Biochemist: The target is PBS lyase: MNHSSSKAGAPREPDLPPYRVVLAETDWGSLQTAFGNGECLPKVLARLLEPDPKVQVTALSELSELVGHQNSIYEATAPVAMYVAGILTHPAAMTLRPYHNVPIRATLLNWLGSTAYDASDEIVGRTERYFPGFLAPGTIVASFRDLRPMLFPAVAPFLQDSHEDVREAAGLAALILAEHPALAQHRDHLAVHARRILDTSSDALNRRVAWKALKAWGHDVTDIEPFQEEPWDCGPHSDGRRGDLEPPF

The starting binder is a nanobody: EVQLVESGGGLVEAGGSLRLSCVASGLTSSIILLAWFRQVPGQEREFVSHINVPNDGTYYADSVKGRFTISRDNAKNAMYLQMNELKPDDTAVYYCAALEISSDPSGERKMYIFWGQGTQVTVSS

Backbone model:
């Protein structure tokens, strides 16, 4: 019988600190953001708890610029992600956005998923192949990836949410977080959610993430149209945006 | 229209120093990594160093660590490689490269690598 009453020291997923503890105990001024240190972050984070969807969305956009700029991970990204995960159960997360009638909880979950995606095996693995040392131990990206087991339990309950946008956003985040080996025991259950995304979603990123997770984890995807990767050109082009993704070495 | 132009190469005696520059034009704000590679004719291109644009984190190949320093100047859209204690084995054509990661309208991340034309560094014994 495997349950929480097991003896002390039994392996289990790490606990996410309460969001108030994350806020109070993080030395924000010592952490880099895209635009200087993180001293401003407590004030931005507090606005996520205001039950006004315009204020909440603006605050999340500011967080994206500070700790997700250029599809990148900063020192402050980790504690911001911990805080965002910690407020998923807060009543302010139930506030509805005006033009889409989508709970802020779904927006927060999408933020977590998109942020984790920039540290995902697909993005970071491709970068490491071309630029050795991108994933070296002690890098900001590697340290962020170590938090995935802590974040997962905060996301997982929303896989069963009654609102479809919340369920899909939780699915995106959970699938990306579960790339971490310590979460491998969850992958068979997550396959159900990946298939639901592929059956019901029109979101291209969510469908790509779901498809790649199913394939990587050994589930049958032969009944689903494979995603095609766009071929990459070699060398500079007249439009200036294309180059050789495969170095000649 | 993306162009990377290296300069600063030349002939130097062993133990000497050179500073390479890479000036970029036509780049978008989506450049996340700038790098130096080098190549000896007939051999594979060798990684030298890179700098993470968003957070200035640096990384060096073991063969140059402690002797070379990568840096950048946002105001000039330039990247530099300060090469000290040069050895004959450092003789190569040096290339700068830039990695762009952008999101297309569907949200999919697109990765592009841009290369400069190269600048010759020759270290005499």
């Amino acid at each position: 019988m495997n349950h929480s009453s097991s003896k002390a020291g039994a392996p289990r997923e790490p606990d996410l600190p309460p969001y108030r503890v994350v806020l109070a105990e993080t030395d924000w001024g010592s952490l880099q953001t895209a635009f200087g240190n993180g001293e401003c972050l407590p004030k931005v984070l507090a606005r996520l708890l205001e039950p006004d969807p315009k204020v909440q969305v603006t605050a999340l956009s500011e967080l994206s610029e500070l700790v997700g700029h250029q599809n990148s991970i900063y020192e402050a990204t980790a504690p911001v992600a911990m805080y965002v995960a910690g407020i998923l159960t807060h009543p302010a997360a139930m506030t509805l956005r005006p033009y889409h009638n989508v709970p802020i909880r779904a927006t927060l979950l999408n933020w977590l998923g998109s942020t984790a995606y920039d540290a995902s095996d697909e993005i970071v693995g491709r970068t490491e192949r071309y630029f050795p040392g991108f994933l070296a131990p002690g890098t900001i990206v590697a340290s962020f990836r170590d938090l995935r087991p802590m974040l997962f339990p905060a996301v997982a309950p929303f896989l069963q949410d009654s609102h479809e946008d919340v369920r899909e956003a939780a699915g995106l985040a959970a699938l990306i977080l579960a790339e971490h080996p310590a979460l491998a025991q969850h992958r068979d259950h997550l396959a159900v959610h990946a298939r639901r995304i592929l059956d019901t979603s029109s979101d291209a990123l969510n469908r790509r993430v779901a498809w790649k997770a199913l394939k990587a984890w050994g589930h049958d995807v032969t009944d689903i149209e494979p995603f095609q990767e766009e071929p990459w050109d070699c060398g500079p082009h007249s439009d200036g945006r294309r180059g050789d993704l495969e170095p000649p070495f | 229209e993306v162009q990377l132009v290296e300069s600063g190469g030349g002939l130097v005696e062993a133990g000497g120093s050179l500073r390479l520059s890479c000036v970029a034009s036509g780049l978008t704000s989506s450049i996340i990594l700038l790098a130096w590679f080098r190549q000896v004719p007939g051999q594979e291109r060798e990684f030298v160093s890179h700098i993470n644009v968003p957070n200035d984190g640096t990384y060096y190949a073991d063969s140059v660590k402690g002797r070379f320093t990568i840096s950048r100047d946002n105001a000039k859209n330039a990247m530099y490689l300060q090469m000290n204690e040069l050895k004959p084995d450092d003789t190569a054509v040096y290339y700068c490269a830039a990695l762009e990661i952008s999101s297309d309208p569907s949200g999919e991340r697109k990765m592009y690598i841009f290369w400069g034309q190269g600048t010759q560094v020759t270290v005499s014994s």

Where do they meet?

Structural biologist: The binder's CDR1 lies against the target loop around Gln70, and CDR2 against the loop from Phe131 to Phe134. CDR3 reaches the target helices bearing Tyr117, Asp118, Ile123 and Arg126. Numbering is sequential along each chain, with no antibody scheme. Every structure and outcome here is a computed prediction, not an assay result.

Biochemist: Each step is compared with the parent, the best design so far. Do L99R and S106V, in CDR3, make a better binder?

Structural biologist: No, a far worse one is predicted, with no reliable pose. Binder Leu99 rests on target Phe131 in the parent, while Ser106 only grazes the target. A charge beside that ring may be costly, though the swaps aren't tested separately.

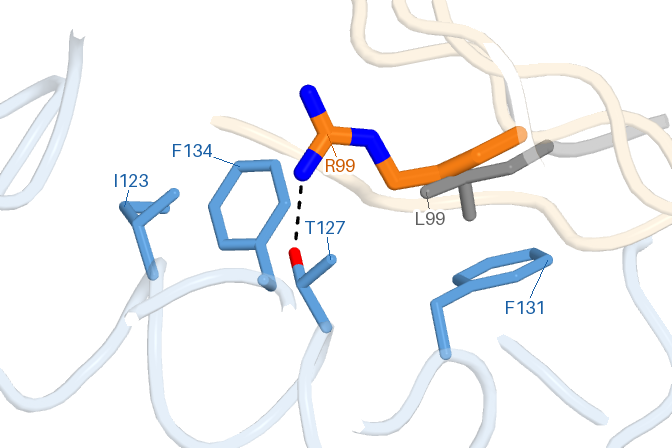
L99R near target Ile123, Thr127, Phe131 and Phe134, with the old side chain gray, the new one orange and the target blue. Throughout, dashed lines are the polar contacts of just the one model drawn; the discussion ignores those that don't recur across predictions.

Biochemist: With E100N and S103D in CDR3, does it bind less or more avidly?

Structural biologist: Much less avidly, by prediction. Binder position 100 has no stable contact either way. Position 103 loses a glancing touch on target Asn71, and binder Ile101 loses its backbone hydrogen bond there. These small changes don't explain so large a drop.

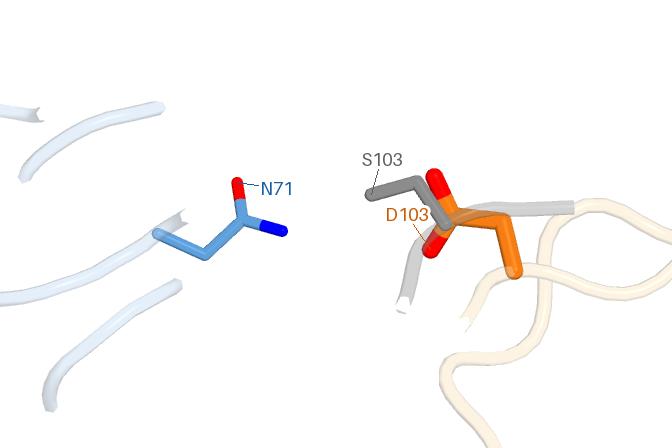
S103D beside target Asn71.

Biochemist: I need something at least as good as the parent. Does N55D in CDR2, with E100Y, clear that bar?

Structural biologist: Yes, it is predicted to surpass it, and becomes the parent. Binder Asp55 lies against target Ile140 as the asparagine did, and Tyr100 just brushes target Gln70. Two backbone hydrogen bonds disappear elsewhere, so the contacts don't account for the gain.

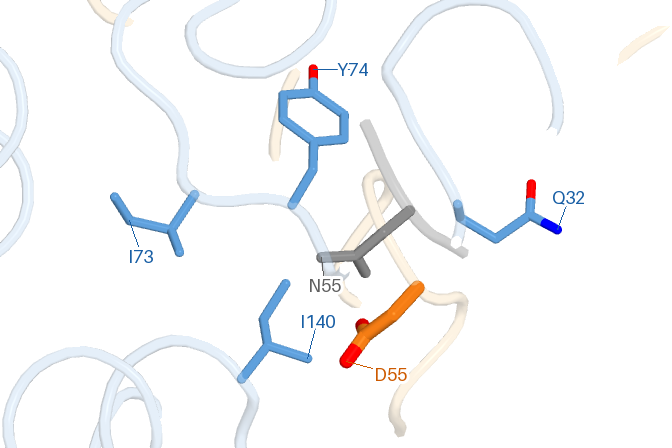
N55D with target Gln32, Ile73, Tyr74 and Ile140.

Biochemist: With H50M in CDR2, plus I101T and Y112L in CDR3, does it become less sticky?

Structural biologist: Yes, less sticky in the model, and the pose moves. Binder His50 both contacts target Phe131 and hydrogen-bonds to the Pro132 backbone. Methionine touches more of that loop but cannot make the bond, a possible cost. Binder position 101 trades target Asn71 for Gln70, and 112 stays marginal.

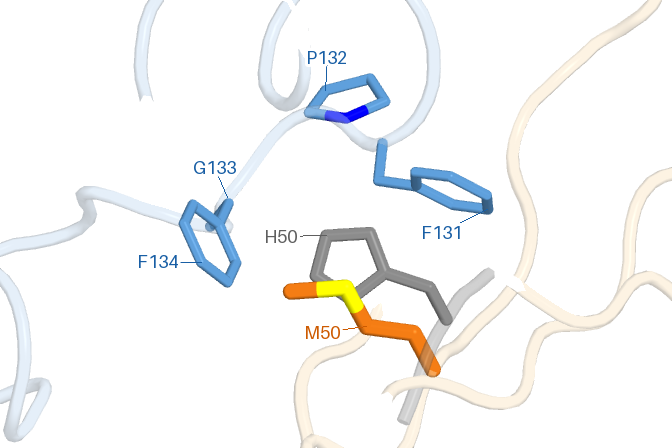
H50M against the target loop from Phe131 to Phe134.

Biochemist: Do I113Y and F114I, at the end of CDR3, strengthen binding?

Structural biologist: No, predicted binding gets much weaker, and no pose is dependable. The parent's Ile113 nestles against target Tyr130 and Phe131, while its Phe114 skims target Cys234. Tyrosine may be too bulky beside those rings, but either swap could be responsible.

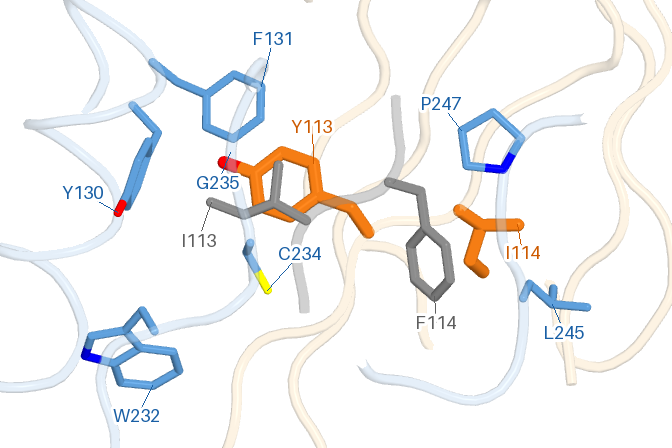
I113Y and F114I near target Tyr130, Phe131, Trp232 and Cys234.

Biochemist: Do I32Y, P54M and R109Q, one in each CDR, improve the binder?

Structural biologist: No, it is predicted to be far worse, without a credible pose. Binder Arg109 forms a salt bridge with target Asp118, hydrogen-bonds to Ser114 and lies along Tyr117 and Ile123. Shorter, neutral glutamine cannot supply that bridge. Binder Pro54, on target Tyr74, and the lightly engaged Ile32 also change, so the blame is uncertain.

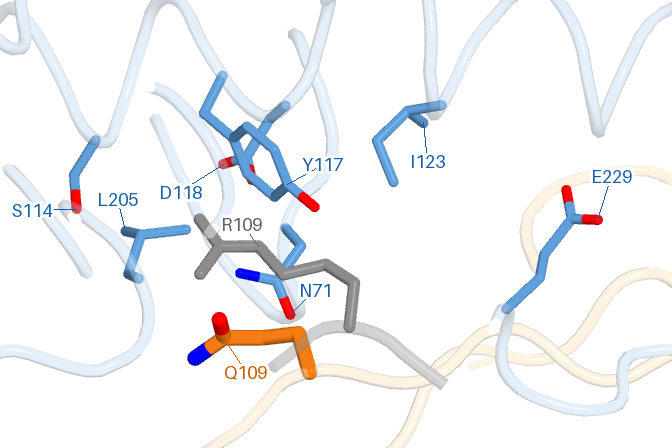
R109Q near target Asn71, Ser114, Tyr117, Asp118 and Ile123.

Biochemist: Is the variant with D55K and L99G less or more avid?

Structural biologist: Far less avid, the prediction says, in a shifted pose. Binder position 55 leaves target Ile140, the lysine barely reaching Glu75. Glycine at 99 has no side chain to cover target Phe131. Both nonpolar contacts go, and either loss could matter.

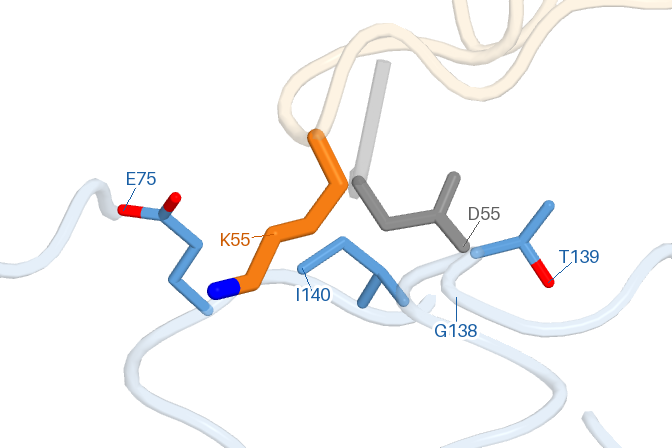
D55K near target Glu75 and Ile140, with the old binder laid onto the new pose.

Biochemist: Does S30N in CDR1, with M111F in CDR3, at least match the parent?

Structural biologist: Yes, it beats it in the prediction and is the new parent. Binder Asn30 hydrogen-bonds to target Gln70, which serine hardly reached. Binder Met111 touched target Arg126 and Thr127; phenylalanine meets Ile123, Arg126 and Trp232, and its backbone bonds to that of Asp233. The broad ring plausibly fills this space better, though both swaps may contribute.

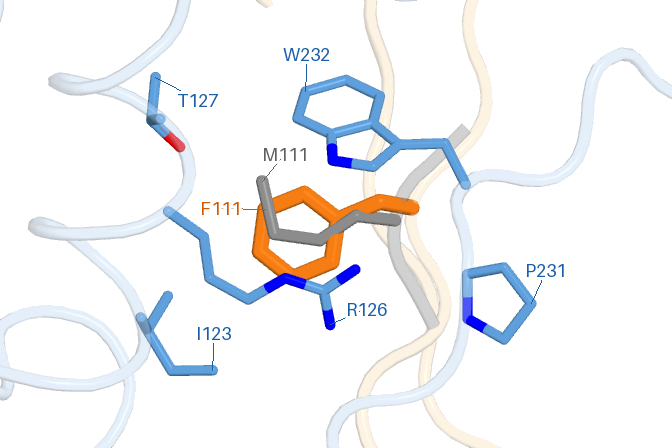
M111F among target Ile123, Arg126, Thr127, Pro231 and Trp232.

Biochemist: Do D55E, Y100S and E108R make it less sticky?

Structural biologist: Yes, much less sticky, as modelled. Binder Glu55 adds a hydrogen bond to the backbone of target Ile140, and Arg108 turns a repulsion with target Glu230 into a salt bridge. However, binder Ser100 makes no lasting contact, and CDR1 loses bonds to target His69 and Gln70. Attractive new pairs don't guarantee a gain, and the size of this drop is unexplained.

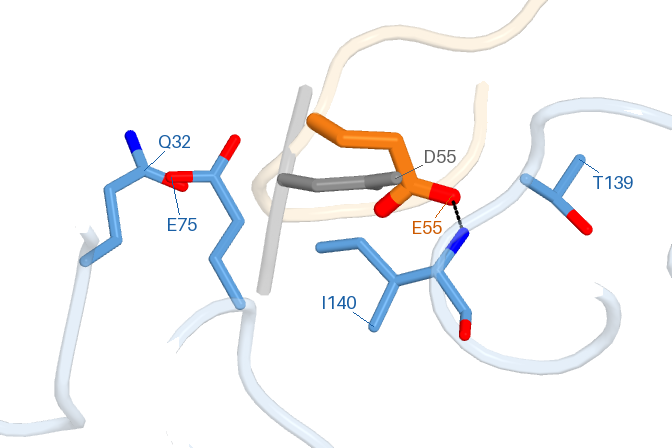
D55E near target Gln32, Glu75, Thr139 and Ile140.

Biochemist: Does I31P in CDR1, with N52Y and Y59N in CDR2, strengthen binding?

Structural biologist: Yes, predicted binding strengthens, the pose adjusts, and this becomes the parent. Binder Asn52 scarcely reached the target, whereas tyrosine lies against target Phe134, Ile140 and Val141 and hydrogen-bonds to the Ile73 backbone. A greasy ring with a polar tip seems suited to that patch. Binder Asn59 bonds to the backbone of target Pro132, where tyrosine only rested, and Pro31 grazes target Gln70. The credit can't be divided.

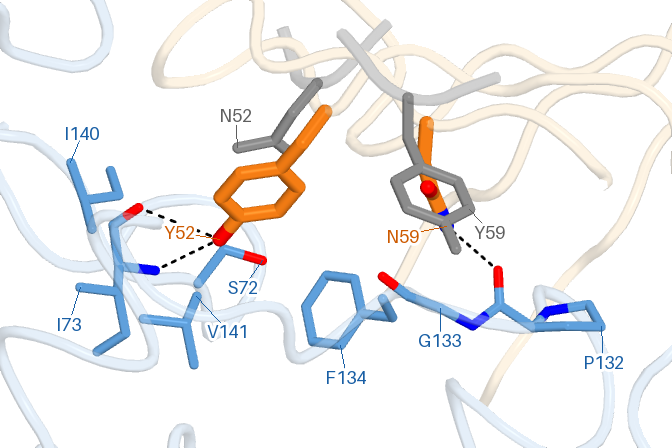
N52Y and Y59N with target Ile73, Pro132, Phe134, Ile140 and Val141.

Biochemist: Do N30Y and Y52Q give a better binder?

Structural biologist: No, a worse one is predicted, in an altered pose. Binder Gln52 keeps target Phe134 and bonds to its backbone, but gives up Ile73, Ile140 and Val141, probably for want of a ring. Binder position 30 also loses its backbone bond to target Gln70.

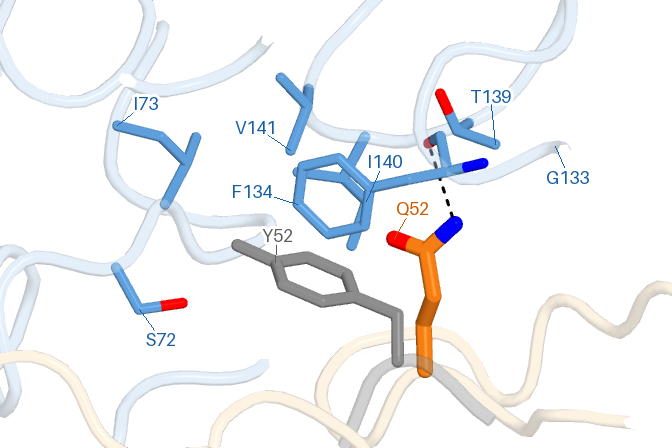
Y52Q near target Ile73, Phe134, Ile140 and Val141.

Biochemist: Is binding less or more avid with L99F, I101L and R109S?

Structural biologist: Far less avid in the computation, and the pose shifts. Binder Phe99 adds target Tyr130 to Phe131, and Leu101 keeps isoleucine's contacts. Binder Ser109 hydrogen-bonds to target Asn71 but is too short for Ser114, Tyr117, Asp118 and Ile123. I suspect that loss matters most.

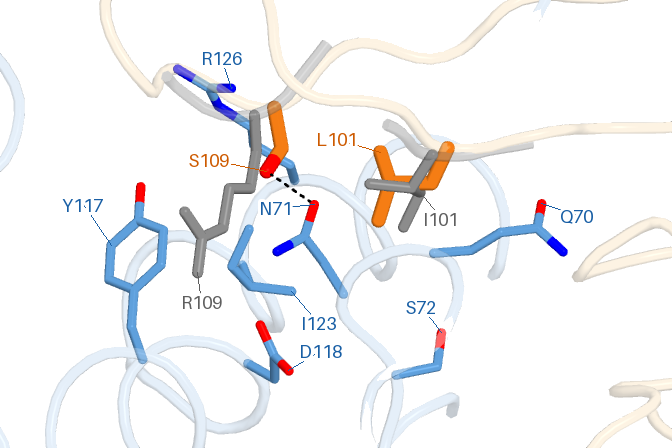
R109S and I101L near target Gln70, Asn71, Tyr117, Asp118 and Ile123.

Biochemist: Is the variant with L33Y in CDR1, R109K and F111Q at least as good as the parent?

Structural biologist: No, it is predicted to fall far short, with no trustworthy pose. Lysine keeps the charge at binder position 109 but lacks arginine's flat, multiply bonding tip. Glutamine removes the ring at 111, and tyrosine may crowd the spot where binder Leu33 meets target Phe131 and Phe134. Any of these could be responsible.

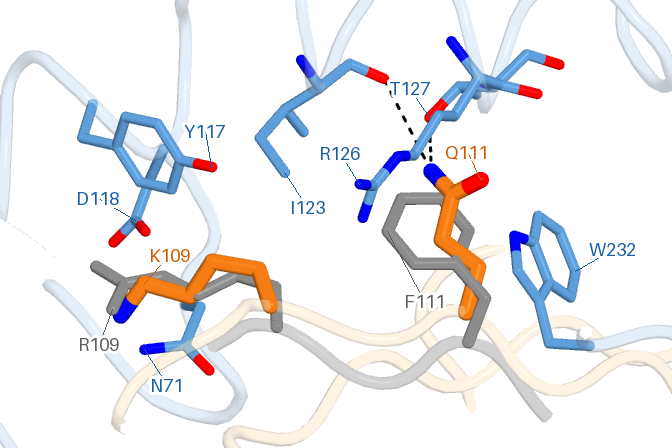
R109K and F111Q near target Asp118, Ile123, Arg126 and Trp232.

Biochemist: Does it become less sticky with S29N in CDR1 and F111Y?

Structural biologist: No, it is predicted to be about equally sticky, so the parent stays. The hydrogen bond from binder position 29 moves from target Gln70 to His69. Binder Tyr111 keeps target Arg126 and Thr127 and gains a bond to the latter, perhaps offsetting lost contact with Ile123, Pro231 and Trp232.

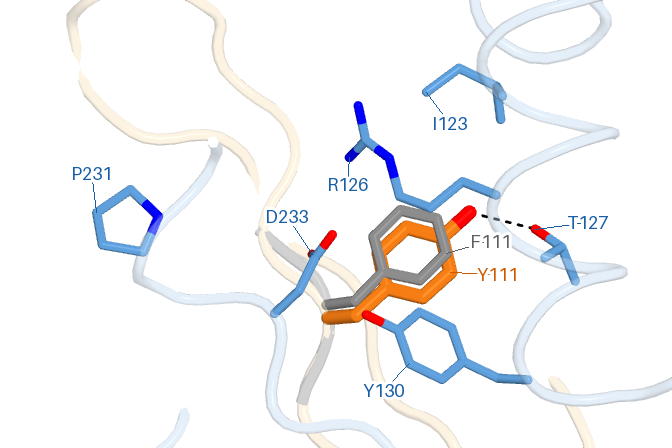
F111Y near target Ile123, Arg126, Thr127 and Pro231.

Biochemist: Do N59L and I101F strengthen binding?

Structural biologist: No, modelled binding gets weaker. Binder Leu59 still touches target Gly133, but its side chain cannot bond to the Pro132 backbone. Binder Phe101 holds target Gln70 yet loses Asn71, so the ring may fit this polar loop poorly.

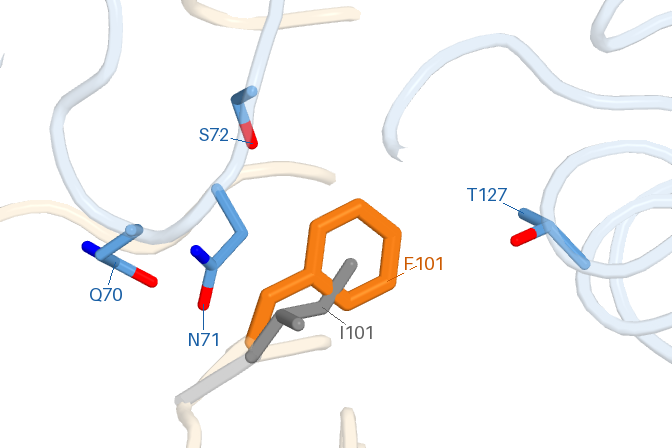
I101F near target Gln70, Asn71, Ser72 and Thr127.

Biochemist: Do D55N and L99W make it a better binder?

Structural biologist: No, a worse one, by prediction. Binder Trp99 reaches target Thr127, Tyr130 and Trp232 as well as Phe131, but binder His50 and Ile101 lose hydrogen bonds, perhaps displaced by its bulk. Binder Asn55 also lacks the bond that aspartate makes to the backbone of target Ile140 in this parent.

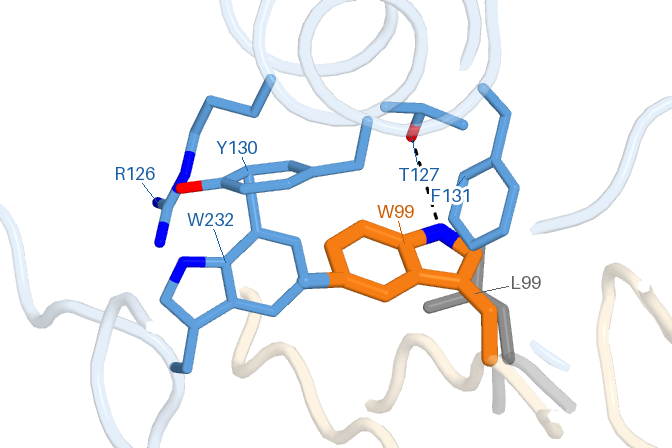
L99W among target Thr127, Tyr130, Phe131 and Trp232.

Biochemist: Is it less or more avid with N59H and, in CDR3, S102Q?

Structural biologist: About equally avid in the model, so the parent stays. Binder His59 keeps target Gly133 but drops the bond to Pro132, which suggests that bond is dispensable. Binder Gln102 may compensate, bonding to target Gln70 and touching Phe249 where serine was barely engaged.

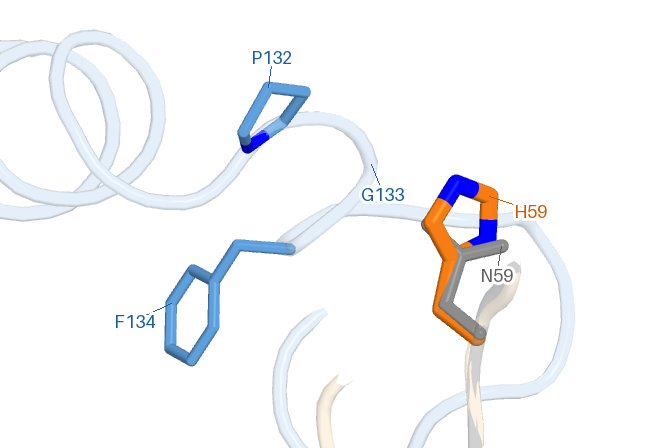
N59H beside target Pro132, Gly133 and Phe134.

Biochemist: Which design is best overall?

Structural biologist: The one carrying S30N, I31P, N52Y, N55D, Y59N, E100Y and M111F. It is predicted to bind far better than the start, with a confidently modelled interface: EVQLVESGGGLVEAGGSLRLSCVASGLTSNPILLAWFRQVPGQEREFVSHIYVPDDGTNYADSVKGRFTISRDNAKNAMYLQMNELKPDDTAVYYCAALYISSDPSGERKFYIFWGQGTQVTVSS

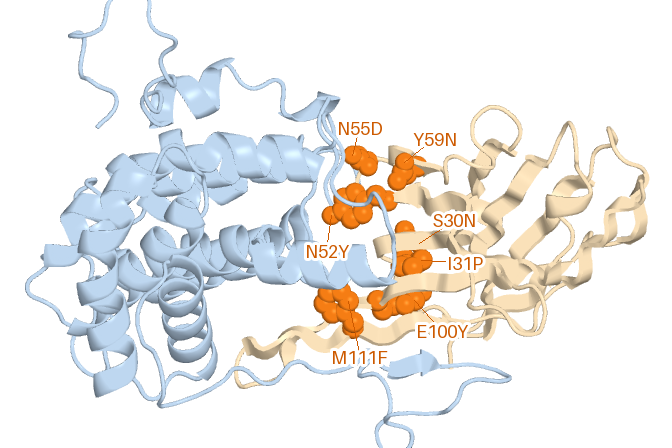
The final complex, target pale blue and binder pale orange, with side chains that differ from the start as orange spheres.

Biochemist: So what does this target want from a binder?

Structural biologist: Since the swaps come in groups, these are inferences. The predictions favor surrounding target Phe131 with binder Leu33, Leu99, Ile113 and His50, which also bonds to the target backbone. They favor arginine at 109, spanning target Ser114, Tyr117, Asp118 and Ile123, and an aromatic ring at 111 against target Arg126. Tyrosine at 52 covers target Phe134, Ile140 and Val141, with aspartate at 55 beside Ile140. Binder Ser29, Asn30 and Ile101 hold target Gln70 through hydrogen bonds, while positions 29 and 59 tolerate some polar alternatives.

The predictions argue against replacing binder Arg109, even with lysine, against changing Leu99 to something charged, tiny or aromatic, and against losing the rings at 52 and 111. An extra contact or salt bridge is no reason to accept a swap if established contacts are lost elsewhere.